# Mutating an antibody against an AraC-type binding domain

A protein surface that mixes charged side chains, exposed tryptophans and loop backbone poses an awkward chemical problem. A binder has to cover nonpolar patches while compensating any nearby polar groups that it cuts off from water. The site considered here is such a surface, formed by strands and loops of an AraC-type arabinose-binding/dimerisation domain-containing protein from a marine metagenome. The binder is an antibody Fv.

Target sequence: MERYYLLFRHRPNWFPFNILIHRMLDNDHGEGVHNHTCPYITIILKGGYWETTSKGKFWRKPGYIGFRSADHLHRVDLEKNVNTMTLFIPGPFGTRKTKRADYKTNF

Starting antibody: VH: QVQLVQSGAEVKKPGASVKVSCKGSGYTYNDRDVHWVRQAPGQRLEWIGEILAAFGKGRYNQKFKGRVTLTVDISASTAYMELSSLRSEDTAVYYCAREEYRRPFQFIWGQGTLVTVSS VL: DVVMTQSPLSLPVTPGEPASISCRSSQSLQDAKGVNALNWYLQKPGQSPQLLIYGASERDSGVPDRFSGSGSGTDFTLKISRVEAEDVGVYYCMQYAQEPLTFGQGTKVEIK

The predicted pose of the binder on its target:
């Protein structure tokens, strides 16, 4: 995954949000069920992905807007040869731990 | 290669329950979803439901009206289907079908388990 | 529930000849990316089902070129350009656009 920080490279802890572009790669191996340390908004700009939640499996297309709590658990599966880009807007730093160690990055 | 080995054939009386196991072997992502499908003699394949393995949550075909429970033991790489209040029309071959890695709804199937319900 | 209807239900063929199997759905299977949520499975005698075609038109790895899938929306076709003896069995279409997942009745392909 490539991250392009549009507002802060290193967000001050007191600042309530950031803005990133994520370029998701079809060979990214960090895809287990996970959550994030904060609430967030994600907007799919290009490509798409499968999102598996406790409610089922959903294809998320360009134009999809997800409003997620820090407790939102999902698994993201990229289709072969599809490069997906998202606008990612993490909210205030939270107290939630990620379910995966590789998702400890603060935004 | 991923392989699914199901438990052996069962003969049951009406009103009983049956529990079919589906043990996976081969590769590595034990959080992939497992579906259950049956085929009665002369009938079409019928989807029973799926276990969302990473969440421990079943999603069910409403036709079974709470008679079915799907579970998974991730540490044993084994999925289970329990069907209660058996009827003669539940006589069928029951298949488990695991989704391939990163390929939702693309299944690798077990060998099938014949369940016979007869009085 | 989405009803899947296959025709024919029985298809005797001579080896080397083409075969064609139709599958129709009661609702459109096309998703937002234009991909049709339809798979084709083959169950050979004494075996469990195996995937042939996914997304209506994509061959699974290792599936011979003589198998092709086409169609969109509600009308789908599986074609075998030259039937071989190993192609006998029951062919099923399956939709995964919505729950419950549903299958066609099956088409039994057998040698004349």
């Amino acid at each position: 995954m490539e991250r392009y920080y549009l507002l802060f490279r290193h967000r001050p802890n007191w600042f309530p949000f950031n803005i990133l572009i994520h370029r998701m790669l079809d060979n990214d191996h960090g895809e287990g069920v996970h959550n994030h340390t904060c609430p967030y908004i994600t907007i799919i700009l290009k490509g798409g992905y499968w999102e598996t939640t406790s409610k089922g499996k959903f294809w998320r297309k360009p134009g999809y807007i997800g409003f997620r709590s820090a407790d939102h658990l999902h698994r993201v599966d990229l289709e072969k040869n599809v490069n997906t880009m998202t606008l990612f807007i993490p909210g205030p730093f939270g107290t939630r731990k990620t379910k995966r160690a590789d998702y400890k990055t603060n935004f | 290669q991923v392989q699914l080995v199901q438990s052996g054939a069962e003969v049951k009386k009406p009103g009983a329950s049956v529990k079919v196991s589906c043990k996976g072997s081969g590769y590595t992502y034990n959080d992939r979803d497992v579906h259950w499908v049956r085929q009665a003699p002369g009938q079409r394949l019928e989807w029973i439901g799926e276990i969302l393995a990473a969440f421990g949550k079943g999603r069910y075909n409403q036709k079974f009206k709470g008679r079915v429970t799907l579970t998974v033991d991730i540490s044993a790489s084994t999925a289970y289907m329990e069907l209660s209040s058996l009827r003669s029309e539940d006589t069928a071959v029951y298949y488990c079908a695991r989704e391939e890695y990163r390929r939702p709804f693309q299944f690798i199937w077990g060998q099938g388990t014949l369940v016979t319900v007869s009085s | 529930d989405v009803v899947m209807t296959q025709s024919p239900l029985s298809l005797p063929v001579t080896p080397g000849e083409p075969a064609s199997i139709s599958c129709r759905s009661s609702q459109s299977l096309q998703d937002a990316k234009g991909v049709n949520a339809l798979n084709w499975y083959l169950q050979k005698p004494g075996q469990s089902p195996q995937l042939l075609i996914y997304g209506a038109s994509e061959r699974d790895s290792g599936v011979p070129d003589r198998f092709s899938g086409s169609g969109s929306g509600t009308d789908f076709t599986l074609k075998i350009s030259r039937v071989e003896a190993e192609d006998v069995g029951v062919y099923y279409c399956m939709q995964y656009a919505q729950e419950p997942l549903t299958f066609g009745q099956g088409t039994k392909v057998e040698i004349k």

The structures and binding effects described here may be plausible, but all are computed rather than measured. Residues are numbered sequentially along each chain, not by an antibody scheme. Each design is built from and compared with the reference, meaning the best design so far.

## Heavy-chain R32N + light-chain V35F

The R32N + V35F design is predicted to bind the target more avidly than the starting reference. Heavy-chain Arg32 forms a salt bridge with target Asp77 but lies against the like-charged target Arg75. Asn32 makes no lasting contact, giving up both the attraction and the repulsion.

Light-chain Val35 has no steady partner, whereas the larger Phe35 rests against target Trp50, Trp59 and Glu79. Charge relief and aromatic packing could each help, and this comparison cannot separate them. Both mutations are carried forward.

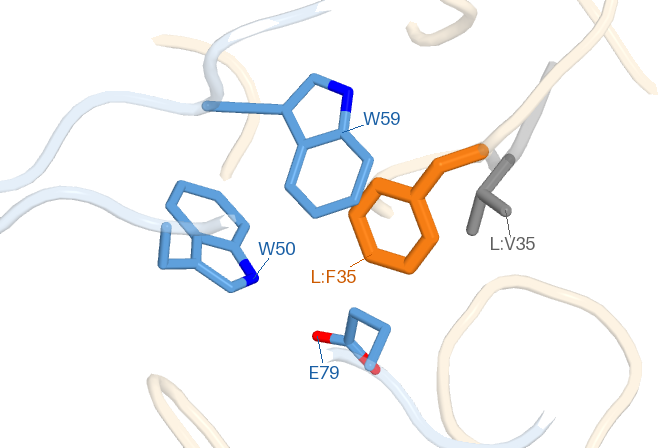
Light-chain V35F beside target Trp50, Trp59 and Glu79, with the old binder overlaid on the new pose, the old side chain gray, the new one orange and target residues blue. Dashes in these pictures mark polar contacts in a single prediction; some don't hold up in repeat predictions, and the text doesn't count them.

## Heavy-chain E99Y

The E99Y design is predicted to be a far weaker binder than the reference. Heavy-chain Glu99, in CDR-H3, forms a salt bridge with target Lys57. With tyrosine there, no reliable bound arrangement emerges. Replacing a carboxylate with a bulky neutral ring probably leaves the lysine less well compensated and may crowd it. Glu99 stays.

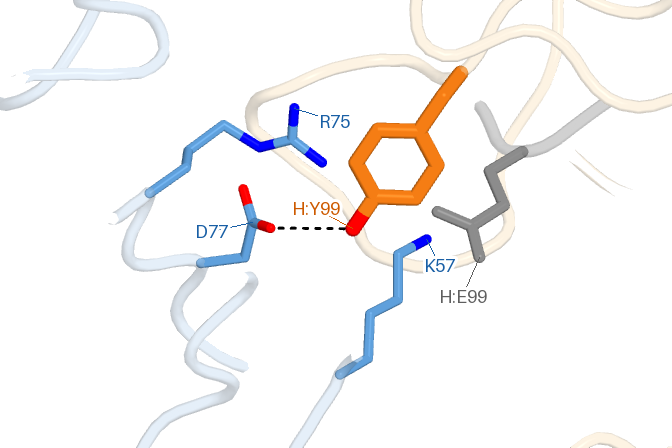
Heavy-chain E99Y with target Lys57, Arg75 and Asp77.

## Heavy-chain D33L + light-chain E58M

For D33L + E58M, the prediction comes down to this: it binds the target much worse. Heavy-chain Asp33 pairs with the positive charges of target Lys57 and Arg75, while light-chain Glu58 hydrogen-bonds to target Asn81. Nonpolar side chains cannot reproduce these interactions, and the mutant cannot be placed on the target with confidence. Either loss could be responsible, and neither mutation is kept.

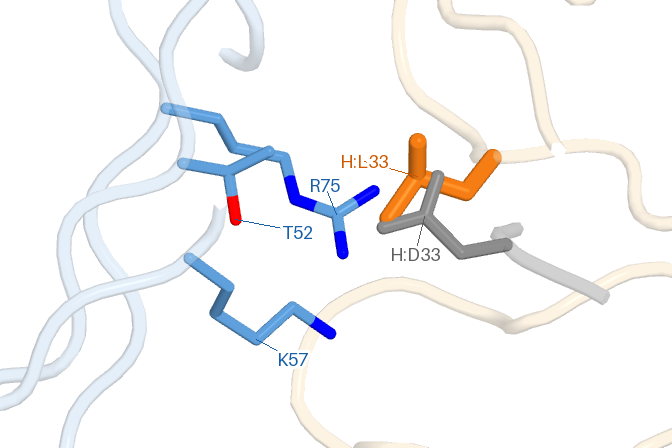
Heavy-chain D33L with target Thr52, Lys57 and Arg75.

## Heavy-chain L52D

The expected consequence of L52D is greatly weakened binding. Heavy-chain Leu52, in CDR-H2, lies against target Gly56, and the aspartate design has no dependable binding geometry. Glycine offers a close-fitting surface but no countercharge, so the cost of stripping water from a carboxylate may go unpaid. The reference keeps its leucine.

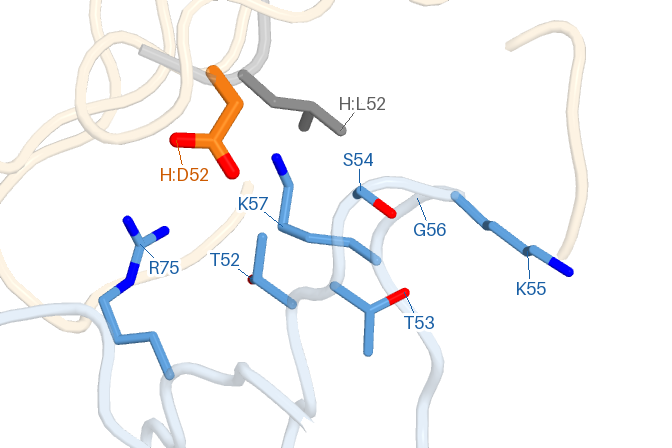
Heavy-chain L52D overlaid on the earlier pose, with target Thr52 through Lys57 and Arg75.

## Light-chain G34N

The computed verdict on G34N is a probable gain in affinity. Light-chain Gly34, in CDR-L1, has no steady contact, and Asn34 just grazes target Asn81. Elsewhere, heavy-chain Arg59 gains contact with target Gly56, while heavy-chain Arg102 leaves target Gly30. Light-chain Asp31 also loses a hydrogen bond to target Trp59 and its contact with target Lys61.

These mixed changes do not clearly explain the gain. The design becomes the reference.

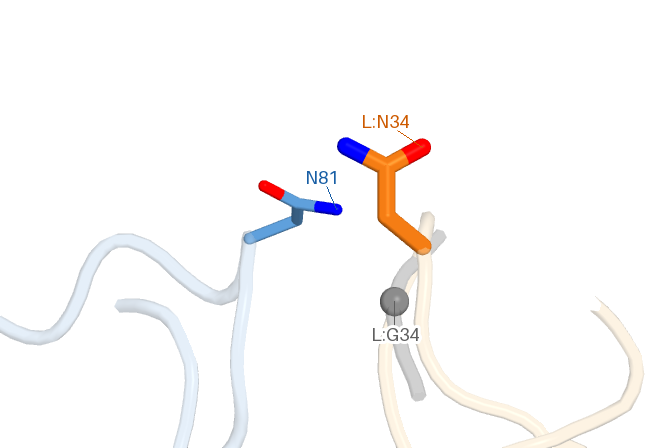
Light-chain G34N near target Asn81, with the old binder overlaid on the new pose.

## Light-chain F35M

The F35M design is predicted to bind less avidly than the reference. Light-chain Phe35 now spans target Trp50, Trp59, Glu79 and Val82. Methionine retains the tryptophans but loses the rest, and heavy-chain Arg59 slips away from target Gly56. Hydrophobicity alone seems insufficient here, perhaps because a flexible chain covers the patch less fully than a flat ring. Phe35 stays.

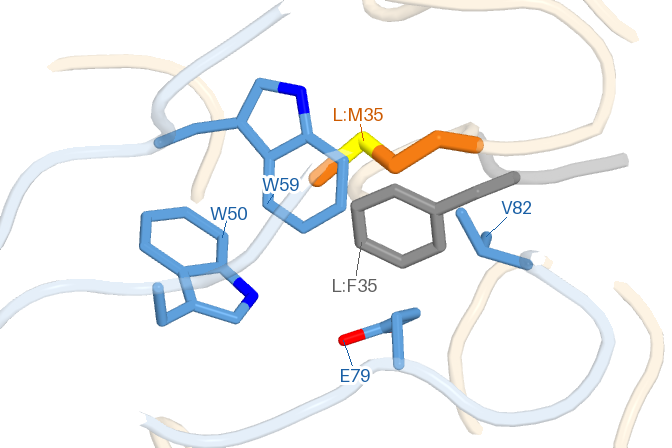
Light-chain F35M with target Trp50, Trp59, Glu79 and Val82.

## Heavy-chain P104R

The P104R design is essentially no different from the reference in predicted binding. Heavy-chain Pro104 sits against target Trp50 and Asp77. Arginine preserves those contacts, reaches target Lys57, and adds a hydrogen bond to target Thr52 and a salt bridge to Asp77.

However, it also brings positive charge close to target Lys57 and Arg75, and heavy-chain Asp33 loses its salt bridge to Arg75. The gains and costs plausibly cancel, which shows why new bonds must be weighed against those they disturb. The reference is unchanged.

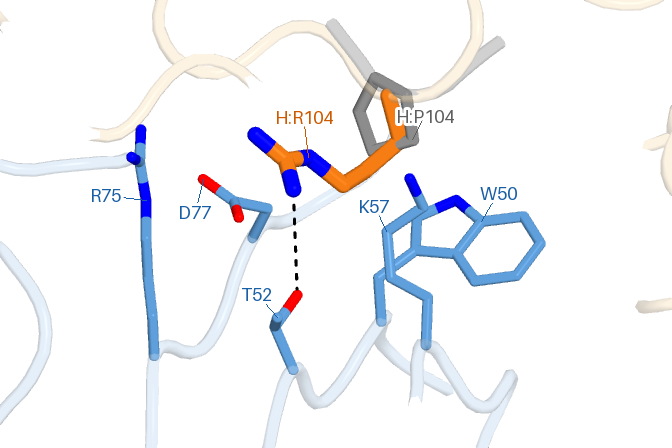
Heavy-chain P104R with target Trp50, Thr52, Lys57, Arg75 and Asp77.

## Heavy-chain E99D + light-chain N34G

Put simply, E99D + N34G is expected to bind the target far worse. Aspartate keeps the charge that heavy-chain Glu99 offers target Lys57 but is a methylene shorter, while light-chain Gly34 removes the side chain that brushes target Asn81. No trustworthy complex results.

The glycine undoes an earlier gain, but a previous reference formed a modelled interface with it. This suggests that the reach of the acid at heavy-chain position 99 matters as well as its charge. Both mutations are dropped.

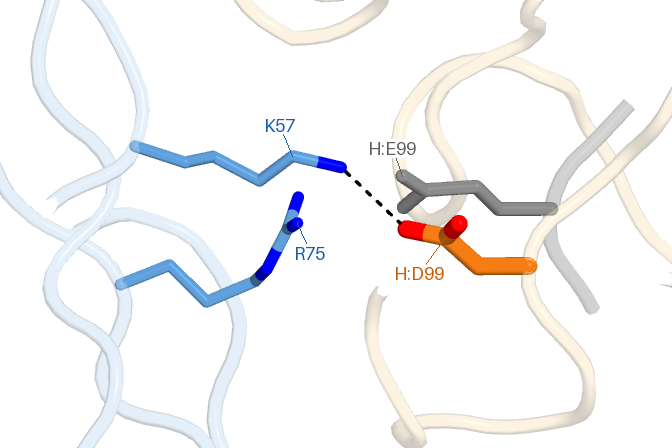
Heavy-chain E99D with target Lys57 and Arg75.

## Heavy-chain F55V + light-chain Y96L

The modelled consequence of F55V + Y96L is sharply weakened binding. Heavy-chain Phe55 covers target Val33, Thr52, Thr53, Ser54 and Leu73, and light-chain Tyr96 leans on target Trp50. With smaller aliphatic residues replacing both rings, the antibody's placement becomes uncertain. Lost packing is a reasonable explanation, though the share due to each mutation is unknown. Both rings stay.

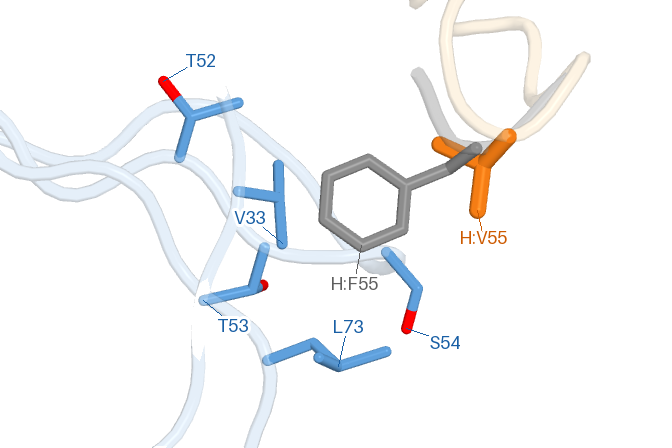
Heavy-chain F55V overlaid on the earlier pose, with target Val33, Thr52, Thr53, Ser54 and Leu73.

## Heavy-chain Y101N + light-chain Y96V

The prediction for Y101N + Y96V reads as a large loss in affinity. Heavy-chain Tyr101 only skims target Gly30 and Glu31, and Asn101 has no steady contact. Light-chain Val96 scarcely reaches target Trp50, where tyrosine fits closely. Among other shifts, heavy-chain Leu52 loses target Gly56 and light-chain Phe35 loses target Val82.

Both designs that shrink light-chain Tyr96 fare badly, hinting that its ring matters, but neither tests it alone. The reference stands.

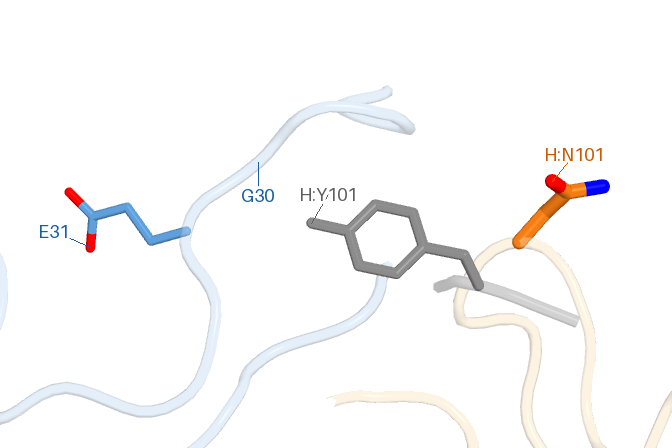
Heavy-chain Y101N with target Gly30 and Glu31.

## Heavy-chain F55N

The F55N design is expected to bind far less avidly than the reference. This time heavy-chain Phe55 changes alone, and that is enough to leave no convincing bound pose. A small polar amide presumably cannot fill the space between target Val33, Leu73 and the stretch from Thr52 to Ser54. A need for a large nonpolar surface would also fit the earlier valine design. Phe55 is retained.

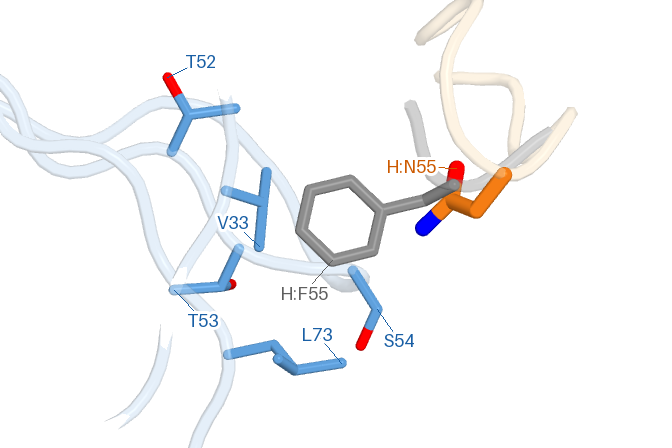
Heavy-chain F55N overlaid on the earlier pose, with target Val33, Thr52, Thr53, Ser54 and Leu73.

## Heavy-chain D33R

The D33R design is computed to be a much weaker binder than the reference. It reverses the charge through which heavy-chain Asp33 engages target Lys57 and Arg75, and no well-defined complex is found. Repulsion and bulk may contribute, but the feature shared with the earlier leucine design is the missing carboxylate. Asp33 stays.

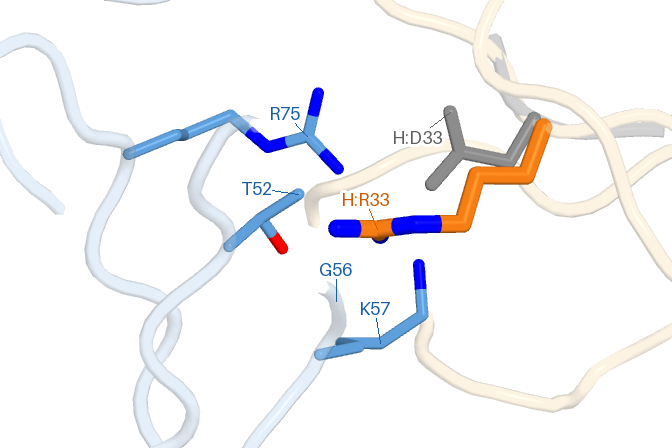
Heavy-chain D33R overlaid on the earlier pose, with target Thr52, Gly56, Lys57 and Arg75.

## Light-chain F35N

With F35N, the upshot is that the antibody is predicted to bind worse. Light-chain Asn35 loses the ring's contacts with target Trp50, Trp59 and Val82, and only brushes target Glu79. Nearby, light-chain Lys33 gains contact with Trp59 and a salt bridge to Glu79, apparently too little to compensate. As with methionine, incomplete coverage of this patch is the likely cost, and the mutation is discarded.

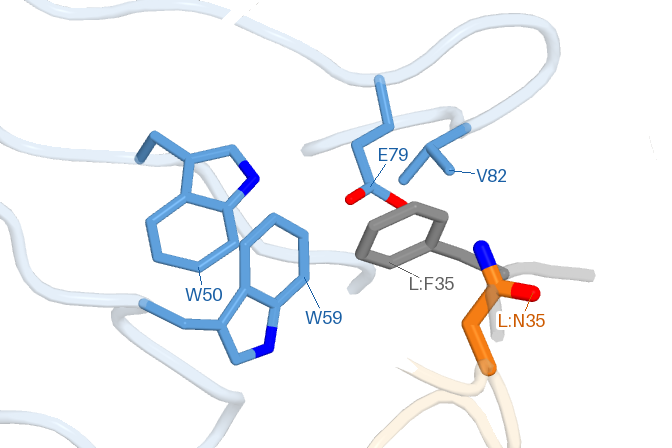
Light-chain F35N with target Trp50, Trp59, Glu79 and Val82.

## Heavy-chain F105M + light-chain D31S

The predicted consequence of F105M + D31S is roughly preserved binding. Heavy-chain Phe105 touches target Trp50 and Lys57, whereas methionine keeps only the lysine. Light-chain Ser31, like the aspartate it replaces, lies against target Trp59 and hydrogen-bonds to it through the backbone. A backbone bond needs no particular side chain, which may explain the tolerance there. With no clear gain, the reference stays as it is.

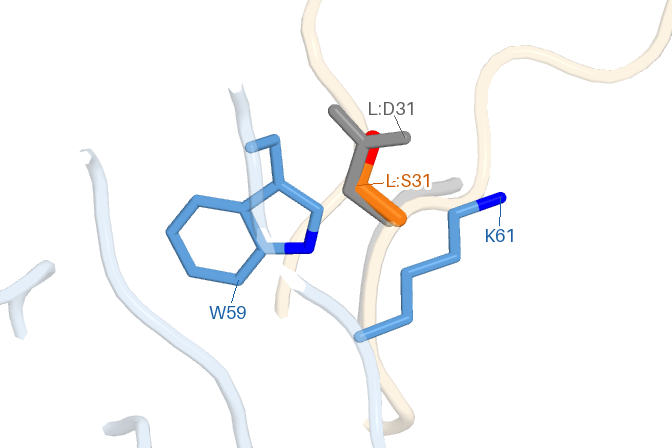
Light-chain D31S with target Trp59 and Lys61.

## Heavy-chain D31Q + A54W

The computed verdict on D31Q + A54W is a probable gain in affinity. Heavy-chain Asp31 forms a salt bridge with target Arg100. Gln31 gives that up, but settles against target Gly32, hydrogen-bonds to the backbone of target Val33, and uses its own backbone to bond with target Arg75.

Heavy-chain Ala54 touches only target Val33, while the broad indole of Trp54 extends to target Leu73 and Arg100. Added packing and hydrogen bonding appear to outweigh the lost ion pair, although neither mutation can be credited alone. Both are carried forward.

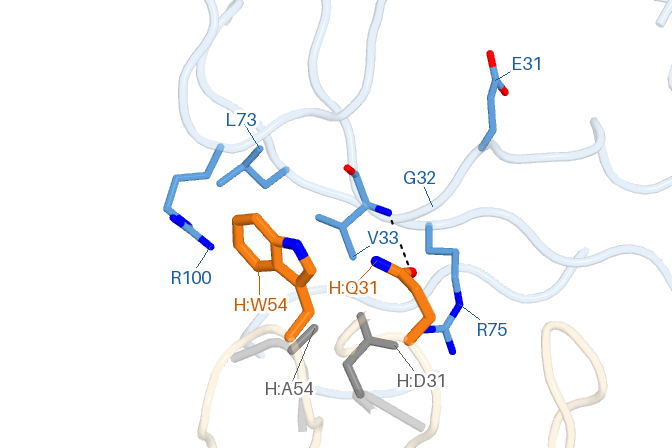
Heavy-chain D31Q + A54W with target Glu31, Gly32, Val33, Leu73, Arg75 and Arg100.

## The resulting antibody

The best design overall combines heavy-chain D31Q + R32N + A54W with light-chain G34N + V35F. It is predicted to bind far better than the starting antibody, and its interface is modelled with confidence.

Final sequence: VH: QVQLVQSGAEVKKPGASVKVSCKGSGYTYNQNDVHWVRQAPGQRLEWIGEILAWFGKGRYNQKFKGRVTLTVDISASTAYMELSSLRSEDTAVYYCAREEYRRPFQFIWGQGTLVTVSS VL: DVVMTQSPLSLPVTPGEPASISCRSSQSLQDAKNFNALNWYLQKPGQSPQLLIYGASERDSGVPDRFSGSGSGTDFTLKISRVEAEDVGVYYCMQYAQEPLTFGQGTKVEIK

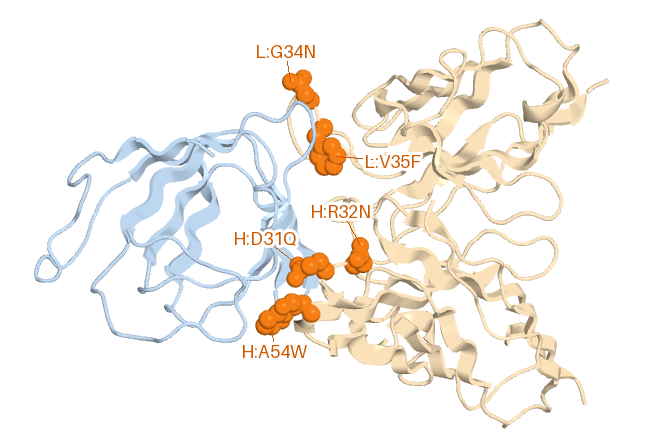
The whole final complex, with the target pale blue, the antibody pale orange and side chains that differ from the start as orange spheres.

## What this target wants from a binder

The predictions favor acidic side chains facing target Lys57 and Arg75. Heavy-chain Asp33 and Glu99 supply them, along with heavy-chain Glu50, which is not varied here. Losing the negative charge at heavy-chain position 33 or 99 is best avoided, and so, probably, is shortening Glu99. Extra positive charge at heavy-chain position 104 brings no net predicted benefit.

Around these charges, the models favor broad nonpolar side chains. Heavy-chain Phe55 covers target Val33 and Leu73, heavy-chain Leu52 meets target Gly56, and light-chain Phe35 lies across target Trp50 and Trp59. Small polar or charged replacements fare poorly where tried, and even methionine falls short of Phe35. Heavy-chain Trp54 and light-chain Tyr96 fit the same pattern, though their support comes only from paired mutations.

Elsewhere, the favored design carries neutral amides at heavy-chain positions 31 and 32 and light-chain position 34. Heavy-chain positions 104 and 105 and light-chain position 31 tolerate the replacements tried, making them reasonable places to explore while the acids and the main aromatic contacts are left intact.